Scientist: The target is a nitroreductase from Actinomycetes, possibly a single domain of it, and the binder is an 80-residue minibinder.

Target sequence: MDWSRENAEQYMSSGGTEGTEMKGKPVVLLTTVGAKTGKLRKTPLMRVEHNGQYAIVASLGGAPKHPVWYHNVVKNPRVELQDGTVTGDYDAREVFGDEKAQWWERAVAAWPDYADYQQKTDREIPVFVLTPVG

Starting binder sequence: YREELKGILREILASDDDVDQILERSESRFMEFVDLPEDSPAYQFMLDDVTQLLALYEADDNFDEADARAHVRSSLAKLN

Folding the sequences together gives this model.
Amino acid sequence: MDWSRENAEQYMSSGGTEGTEMKGKPVVLLTTVGAKTGKLRKTPLMRVEHNGQYAIVASLGGAPKHPVWYHNVVKNPRVELQDGTVTGDYDAREVFGDEKAQWWERAVAAWPDYADYQQKTDREIPVFVLTPVG
Amino acid sequence: YREELKGILREILASDDDVDQILERSESRFMEFVDLPEDSPAYQFMLDDVTQLLALYEADDNFDEADARAHVRSSLAKLN
């Protein structure tokens, strides 16, 4: 099985105490509504947090197309994020310009490979900022 | 790399995965190869495979499981 599915399963079954790291870096679990199926999809992503907001980065390793979850978020920007044992609802907003540059710096600090991924593609890798609901 | 990739694609065809799961599975498989040299045949195959699948997914609001499975069968045929 692919390791992404295994991380998601461990994250869920342990209540956020297992499957929470990738190469020693913390991971969060994103829940989106499938754009075509309407089913809940869980995706482990690198943890990028600042002052109660999160960034989620649609890099797909520098591939020239956005990952499926990007389309899910665009269609339904109300998402759930699990950060360890804490889960909450967030509204996702794609960021651009100076705001994107600031969050991109935080993302690269959390997972340096993002810089390499951006070099592999002409696609501007999207970044969404998650703001807590409520 | 061909026999390993064939096994992976056959596994998807044998599964009851829906369209989202097939796409996510293809993405995760590409990520397992992401650190290989870009000119390696395995990297290029997996990159091309995930790229084509996502392009089809994006182009058709009605893209479904049968369409995704047709892509997987086409990719498997390329390895023969």

What does the site look like?

Colleague: It takes in the target's N-terminus, from M1 to R5, a basic patch with K36, K39 and R41, and the loop from L60 to P67, which leads into V68 and H71. K23 and K120 also contribute. The binder meets it mainly with helices 2 and 3 and nearby loops. Every structure and binding effect we discuss is computed, and none is measured. Each mutant is compared with the parent sequence, meaning the best design so far.

Scientist: Binder L54, in helix 3, rests against target K65. After L54→Y, does the binder hold the target more or less avidly?

Colleague: Far less avidly, the prediction says. The tyrosine keeps K65 and reaches target P67, while binder F30 picks up A63. Added contacts don't explain such a loss, but the larger, rigid ring may fit poorly beside this loop. The mutation is dropped.

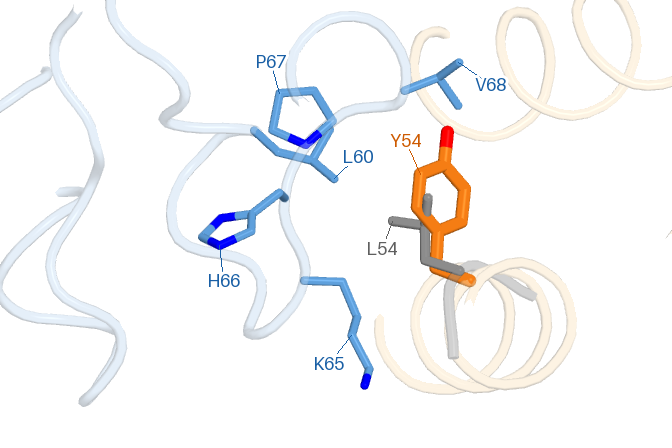
L54→Y near target K65, P67 and V68, with the old side chain in gray, the new one in orange and target residues in blue. Dashes in these pictures mark polar contacts in a single prediction; the text counts only contacts that most of the models share.

Scientist: Binder E11, in helix 1, has no lasting contact with the target. Tell me whether E11→D leaves binding better or worse.

Colleague: Better, as modelled, so this mutant becomes the parent sequence. Aspartate keeps the charge on a shorter side chain and forms no persistent contact in this mutant either, while binder F30 loses target G61. The contacts leave the gain unexplained.

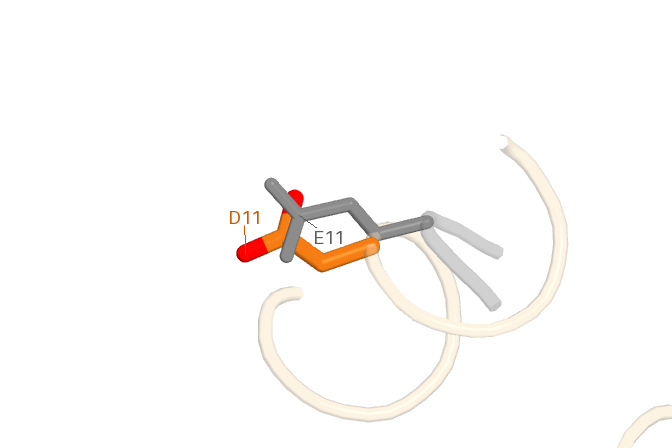
E11→D, with no target residue close enough to be drawn.

Scientist: Binder D18, in the loop before helix 2, forms salt bridges with target K39 and R41. Is D18→E bad news for binding?

Colleague: No, the forecast is neutral. Glutamate lies against K39 and keeps that bridge but gives up R41, which pairs with binder E24 instead. The basic patch still has acidic partners, which may be why little changes. D18 stays.

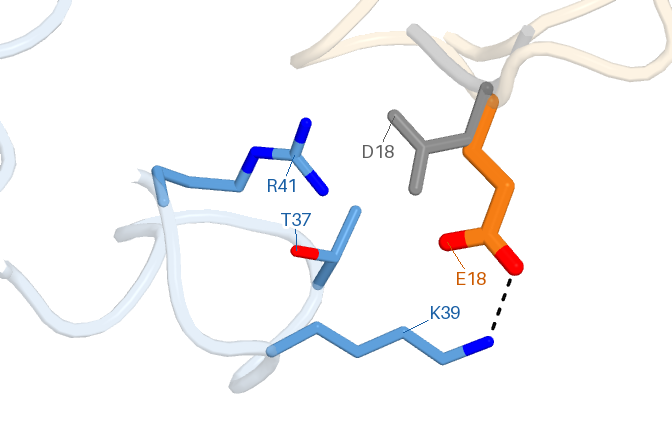
D18→E beside target T37, K39 and R41.

Scientist: Binder R25, in helix 2, has a salt bridge to target D2 but also sits near the positive R5. Does R25→H weaken or strengthen the grip?

Colleague: It is predicted to strengthen it, and H25 joins D11 in the parent sequence. Histidine hydrogen-bonds to D2 and, being mostly uncharged, probably relieves the repulsion from R5. Elsewhere, binder E24 pairs with target R41, R29 leaves target D2, and F30 shifts from target L60 to G61.

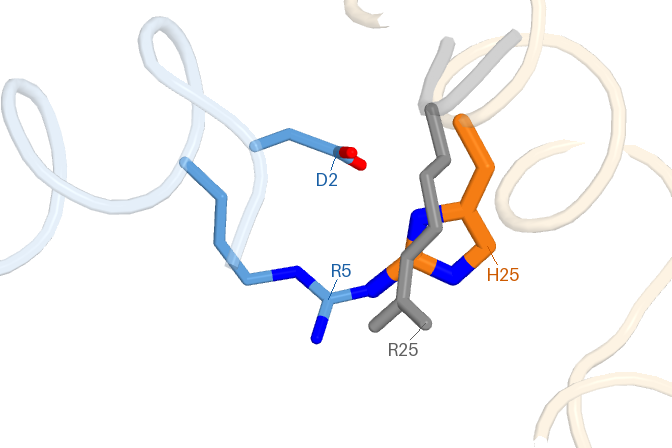
R25→H beside target D2 and R5.

Scientist: Binder F30, also in helix 2, now lies against target G61. Is binding more or less avid after F30→I?

Colleague: Less avid, it seems from the model. Isoleucine only grazes target L60, and binder M31 loses its own contact with L60, among other shifts. Glycine leaves the backbone exposed, and a broad ring plausibly covers that surface better than a shorter, branched side chain. F30 is kept.

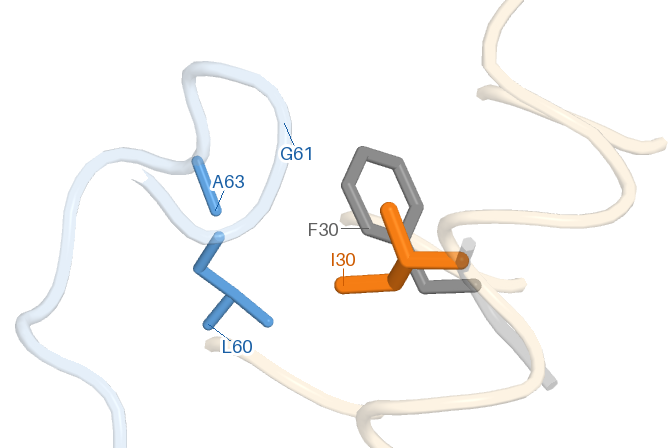
F30→I near target L60, G61 and A63.

Scientist: Binder E58, in helix 3, touches target K65 and H71, with a salt bridge to the lysine and a hydrogen bond to the histidine. Is E58→K better or worse than the parent sequence?

Colleague: Neither; computed binding is about equal. The lysine still leans on H71, but both polar bonds go. Binder D17 gains a bridge to target R5, and V19 and Q21 reach the basic patch, which might compensate. Exposed salt bridges can also be worth little, since water competes for the charges. E58 remains.

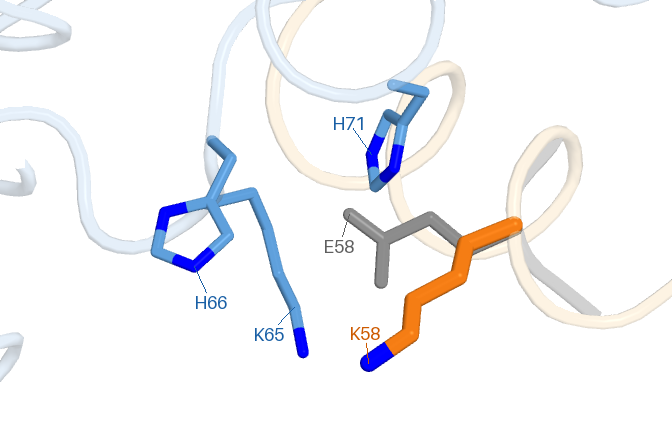
E58→K near target K65, H66 and H71.

Scientist: Binder L47, earlier in helix 3, touches target A63. Does L47→K spell trouble?

Colleague: No, it is expected to make little difference. Lysine settles against target P64 instead, and binder H25 meets R5. Its long carbon stem can presumably supply a nonpolar contact while its charge stays in water. The parent sequence keeps leucine.

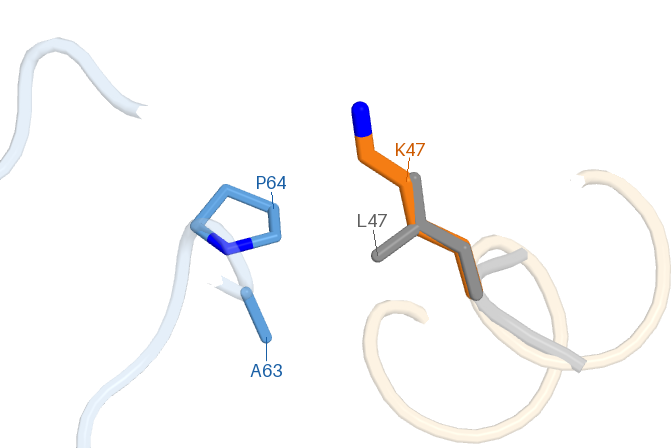
L47→K beside target A63 and P64.

Scientist: Binder V34, at the end of helix 2, contacts target G61, and its backbone hydrogen-bonds to K120. Would V34→I loosen or tighten the hold?

Colleague: Neither; the predicted hold is essentially unchanged. Isoleucine keeps G61 and reaches target Y117, but the bond to K120 disappears. Extra nonpolar contact may roughly offset that loss, and V34 stays.

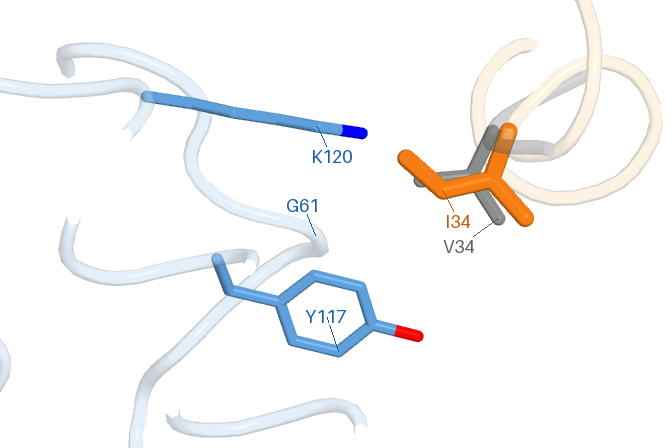
V34→I among target G61, Y117 and K120.

Scientist: Binder E38, in the following loop, rests against target K120. After E38→K, does the binder bind more or less avidly?

Colleague: Apparently neither; modelled binding looks unchanged. The new lysine only brushes K120. The glutamate has no salt bridge to lose, and an exposed loop probably lets like charges avoid each other. The mutation is not carried forward.

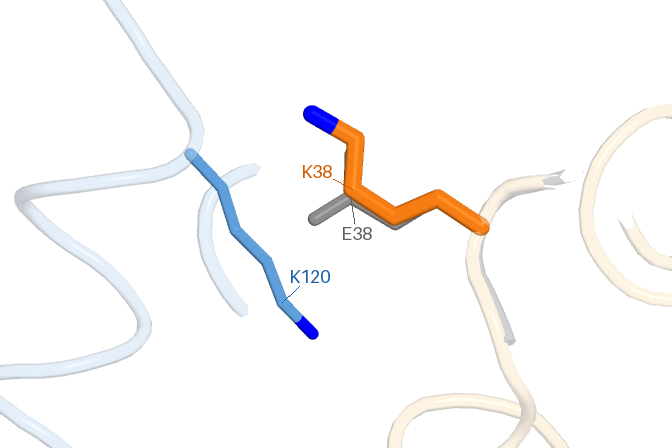
E38→K near target K120.

Scientist: Back to binder L54, which lies against target K65. Does L54→V leave binding better or worse?

Colleague: The prediction puts it about level, so leucine stays. Valine still touches K65. Elsewhere, binder F30 and V34 lose target G61, while contacts with R5 and the basic patch rearrange. Taken with the tyrosine result, this suggests the position accepts a smaller aliphatic side chain much more readily than a bulky ring.

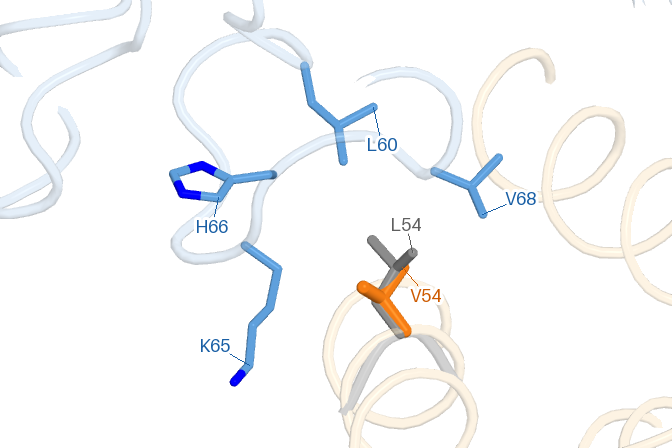
L54→V near target L60, K65 and V68.

Scientist: Binder R29, in helix 2, has no regular partner on the target in the current parent sequence. Is R29→K bad news?

Colleague: No, neutral news from the calculation. Lysine finds no partner either, as might be expected for a swap that keeps the charge at the interface's edge. Binder D17 bridges to target R5, Q21 replaces E24 at target R41, and F30 moves from G61 to L60. R29 is retained.

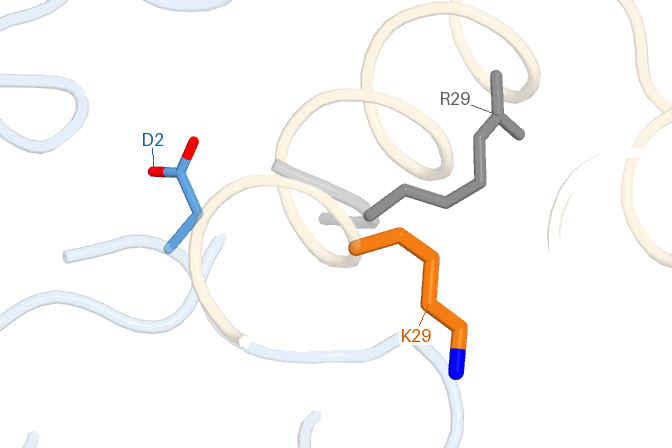
R29→K near target D2.

Scientist: And does R29→Y, at that same unengaged position, weaken or strengthen the grip?

Colleague: Neither, in the prediction. Tyrosine just skims target D2, and the other contacts shift as they do with lysine. Since arginine, lysine and tyrosine fare alike, the position probably contributes little. The parent sequence stands.

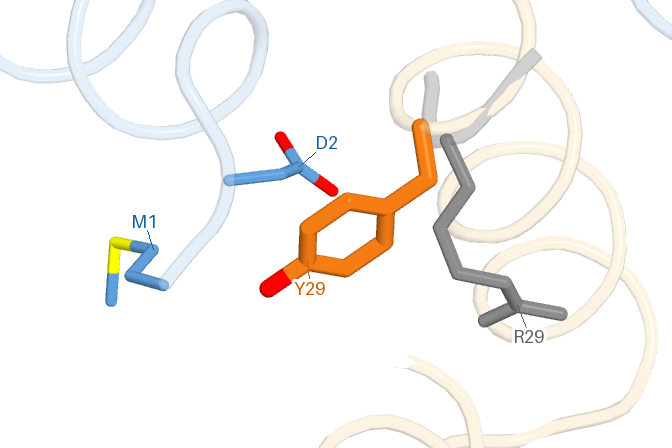
R29→Y near target M1 and D2.

Scientist: Binder D49, in helix 3, makes no sustained contact with the target. After D49→S, is binding more or less avid?

Colleague: More avid, by the computation, so S49 joins D11 and H25 in the parent sequence. Serine doesn't engage the target either. Binder D17, Q21, E24 and F30 shift just as in the neutral R29 mutants, so those contacts don't account for the gain. Removing a charge might help the binder's own structure, but that is conjecture.

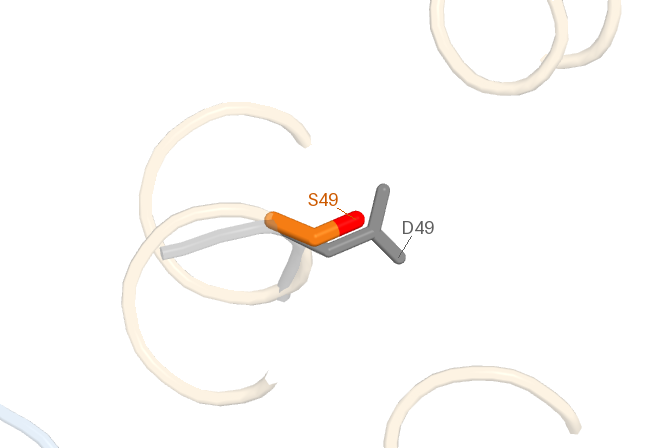
D49→S, with no target residue near enough to be shown.

Scientist: Binder L47 still touches target A63. Tell me whether L47→I does better or worse than this parent sequence.

Colleague: Neither; expected binding is much the same. Isoleucine touches both A63 and P64, binder V34 reaches target Y117, and F30 loses A63. As with lysine, a modest nonpolar contact with this loop seems to be enough. L47 stays.

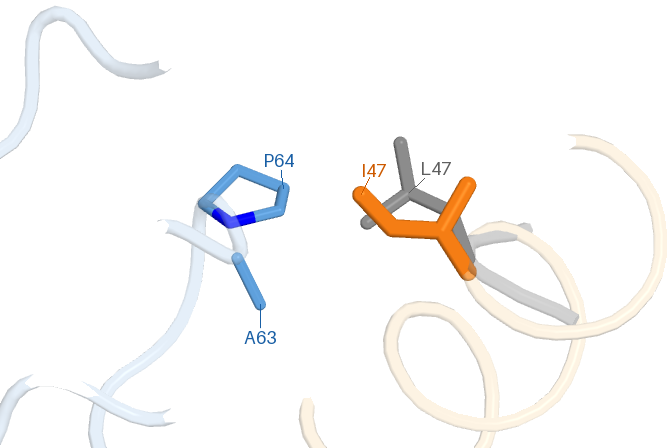
L47→I beside target A63 and P64.

Scientist: Binder Y57, in helix 3, nestles against target K36, V68 and H71, and its backbone hydrogen-bonds to K36. Is Y57→H bad news for binding?

Colleague: Yes, predicted binding suffers. Histidine keeps the K36 interactions but loses V68 and H71. Binder E58 also loses its hydrogen bond to H71, and D20 its bridge to target R41. The smaller, more polar ring probably cannot span the gap between K36 and the target helix. Y57 is kept.

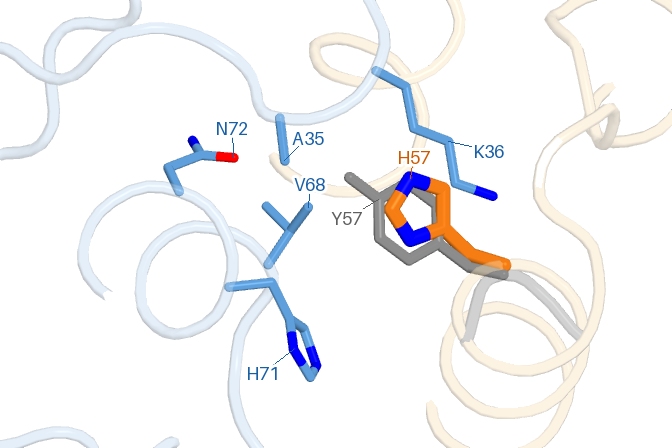
Y57→H among target K36, V68 and H71.

Scientist: Binder S28, in helix 2, hydrogen-bonds to target W3, including through a backbone link. Does S28→L weaken or strengthen the grip?

Colleague: It weakens it, according to the model. Leucine lies against target R5, and the bonds to W3 vanish. Binder H25 moves from target D2 to R5, and M31 touches M1. A bulky side chain without a hydroxyl likely disturbs the close polar fit at the target's N-terminus. S28 stays.

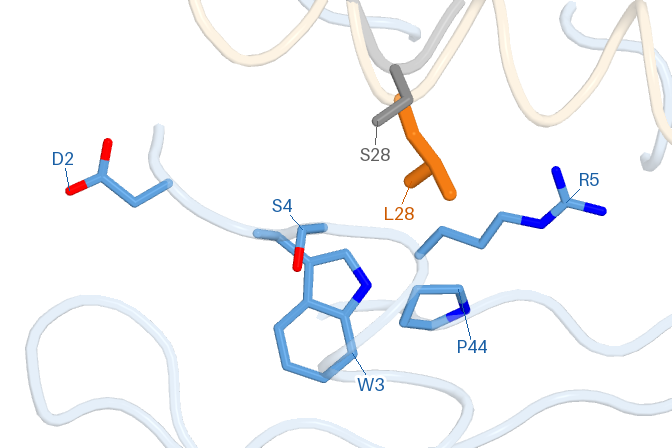
S28→L near target D2, W3 and R5.

Scientist: Which design comes out best overall?

Colleague: The one carrying E11→D, R25→H and D49→S. It is predicted to bind far better than the start, with a confidently modelled interface. In this complex, binder D11 does hydrogen-bond to the backbone of target M1, although that bond is absent when the mutation first appears.

Final binder sequence: YREELKGILRDILASDDDVDQILEHSESRFMEFVDLPEDSPAYQFMLDSVTQLLALYEADDNFDEADARAHVRSSLAKLN

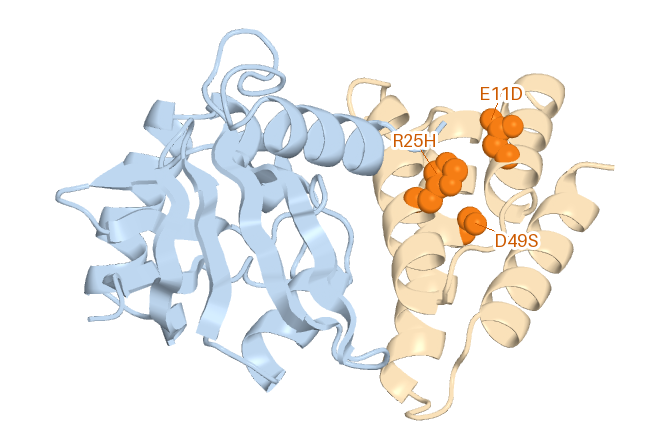
The whole final complex, with the target in pale blue, the binder in pale orange and side chains that differ from the start as orange spheres.

Scientist: So what does this target want from a binder?

Colleague: The predictions favor a small hydrogen-bonding residue at binder position 28 for target W3, a broad aromatic ring at 30 against the L60 loop, and tyrosine at 57 to span K36, V68 and H71. Position 54 suits a modest aliphatic side chain, and 25 does better with histidine than arginine, probably because target R5 is close. Binder D17, D18 and D20 supply acidic partners for R5, K39 and R41, though only D18 is probed, and glutamate serves there too.

Positions 29, 34, 38, 47 and 58 tolerate the substitutions tried, while aspartate at 11 and serine at 49 are favored for unclear reasons. The things to avoid are a bulky ring at 54 above all, then a large nonpolar residue at 28 and smaller replacements for the aromatics at 30 and 57.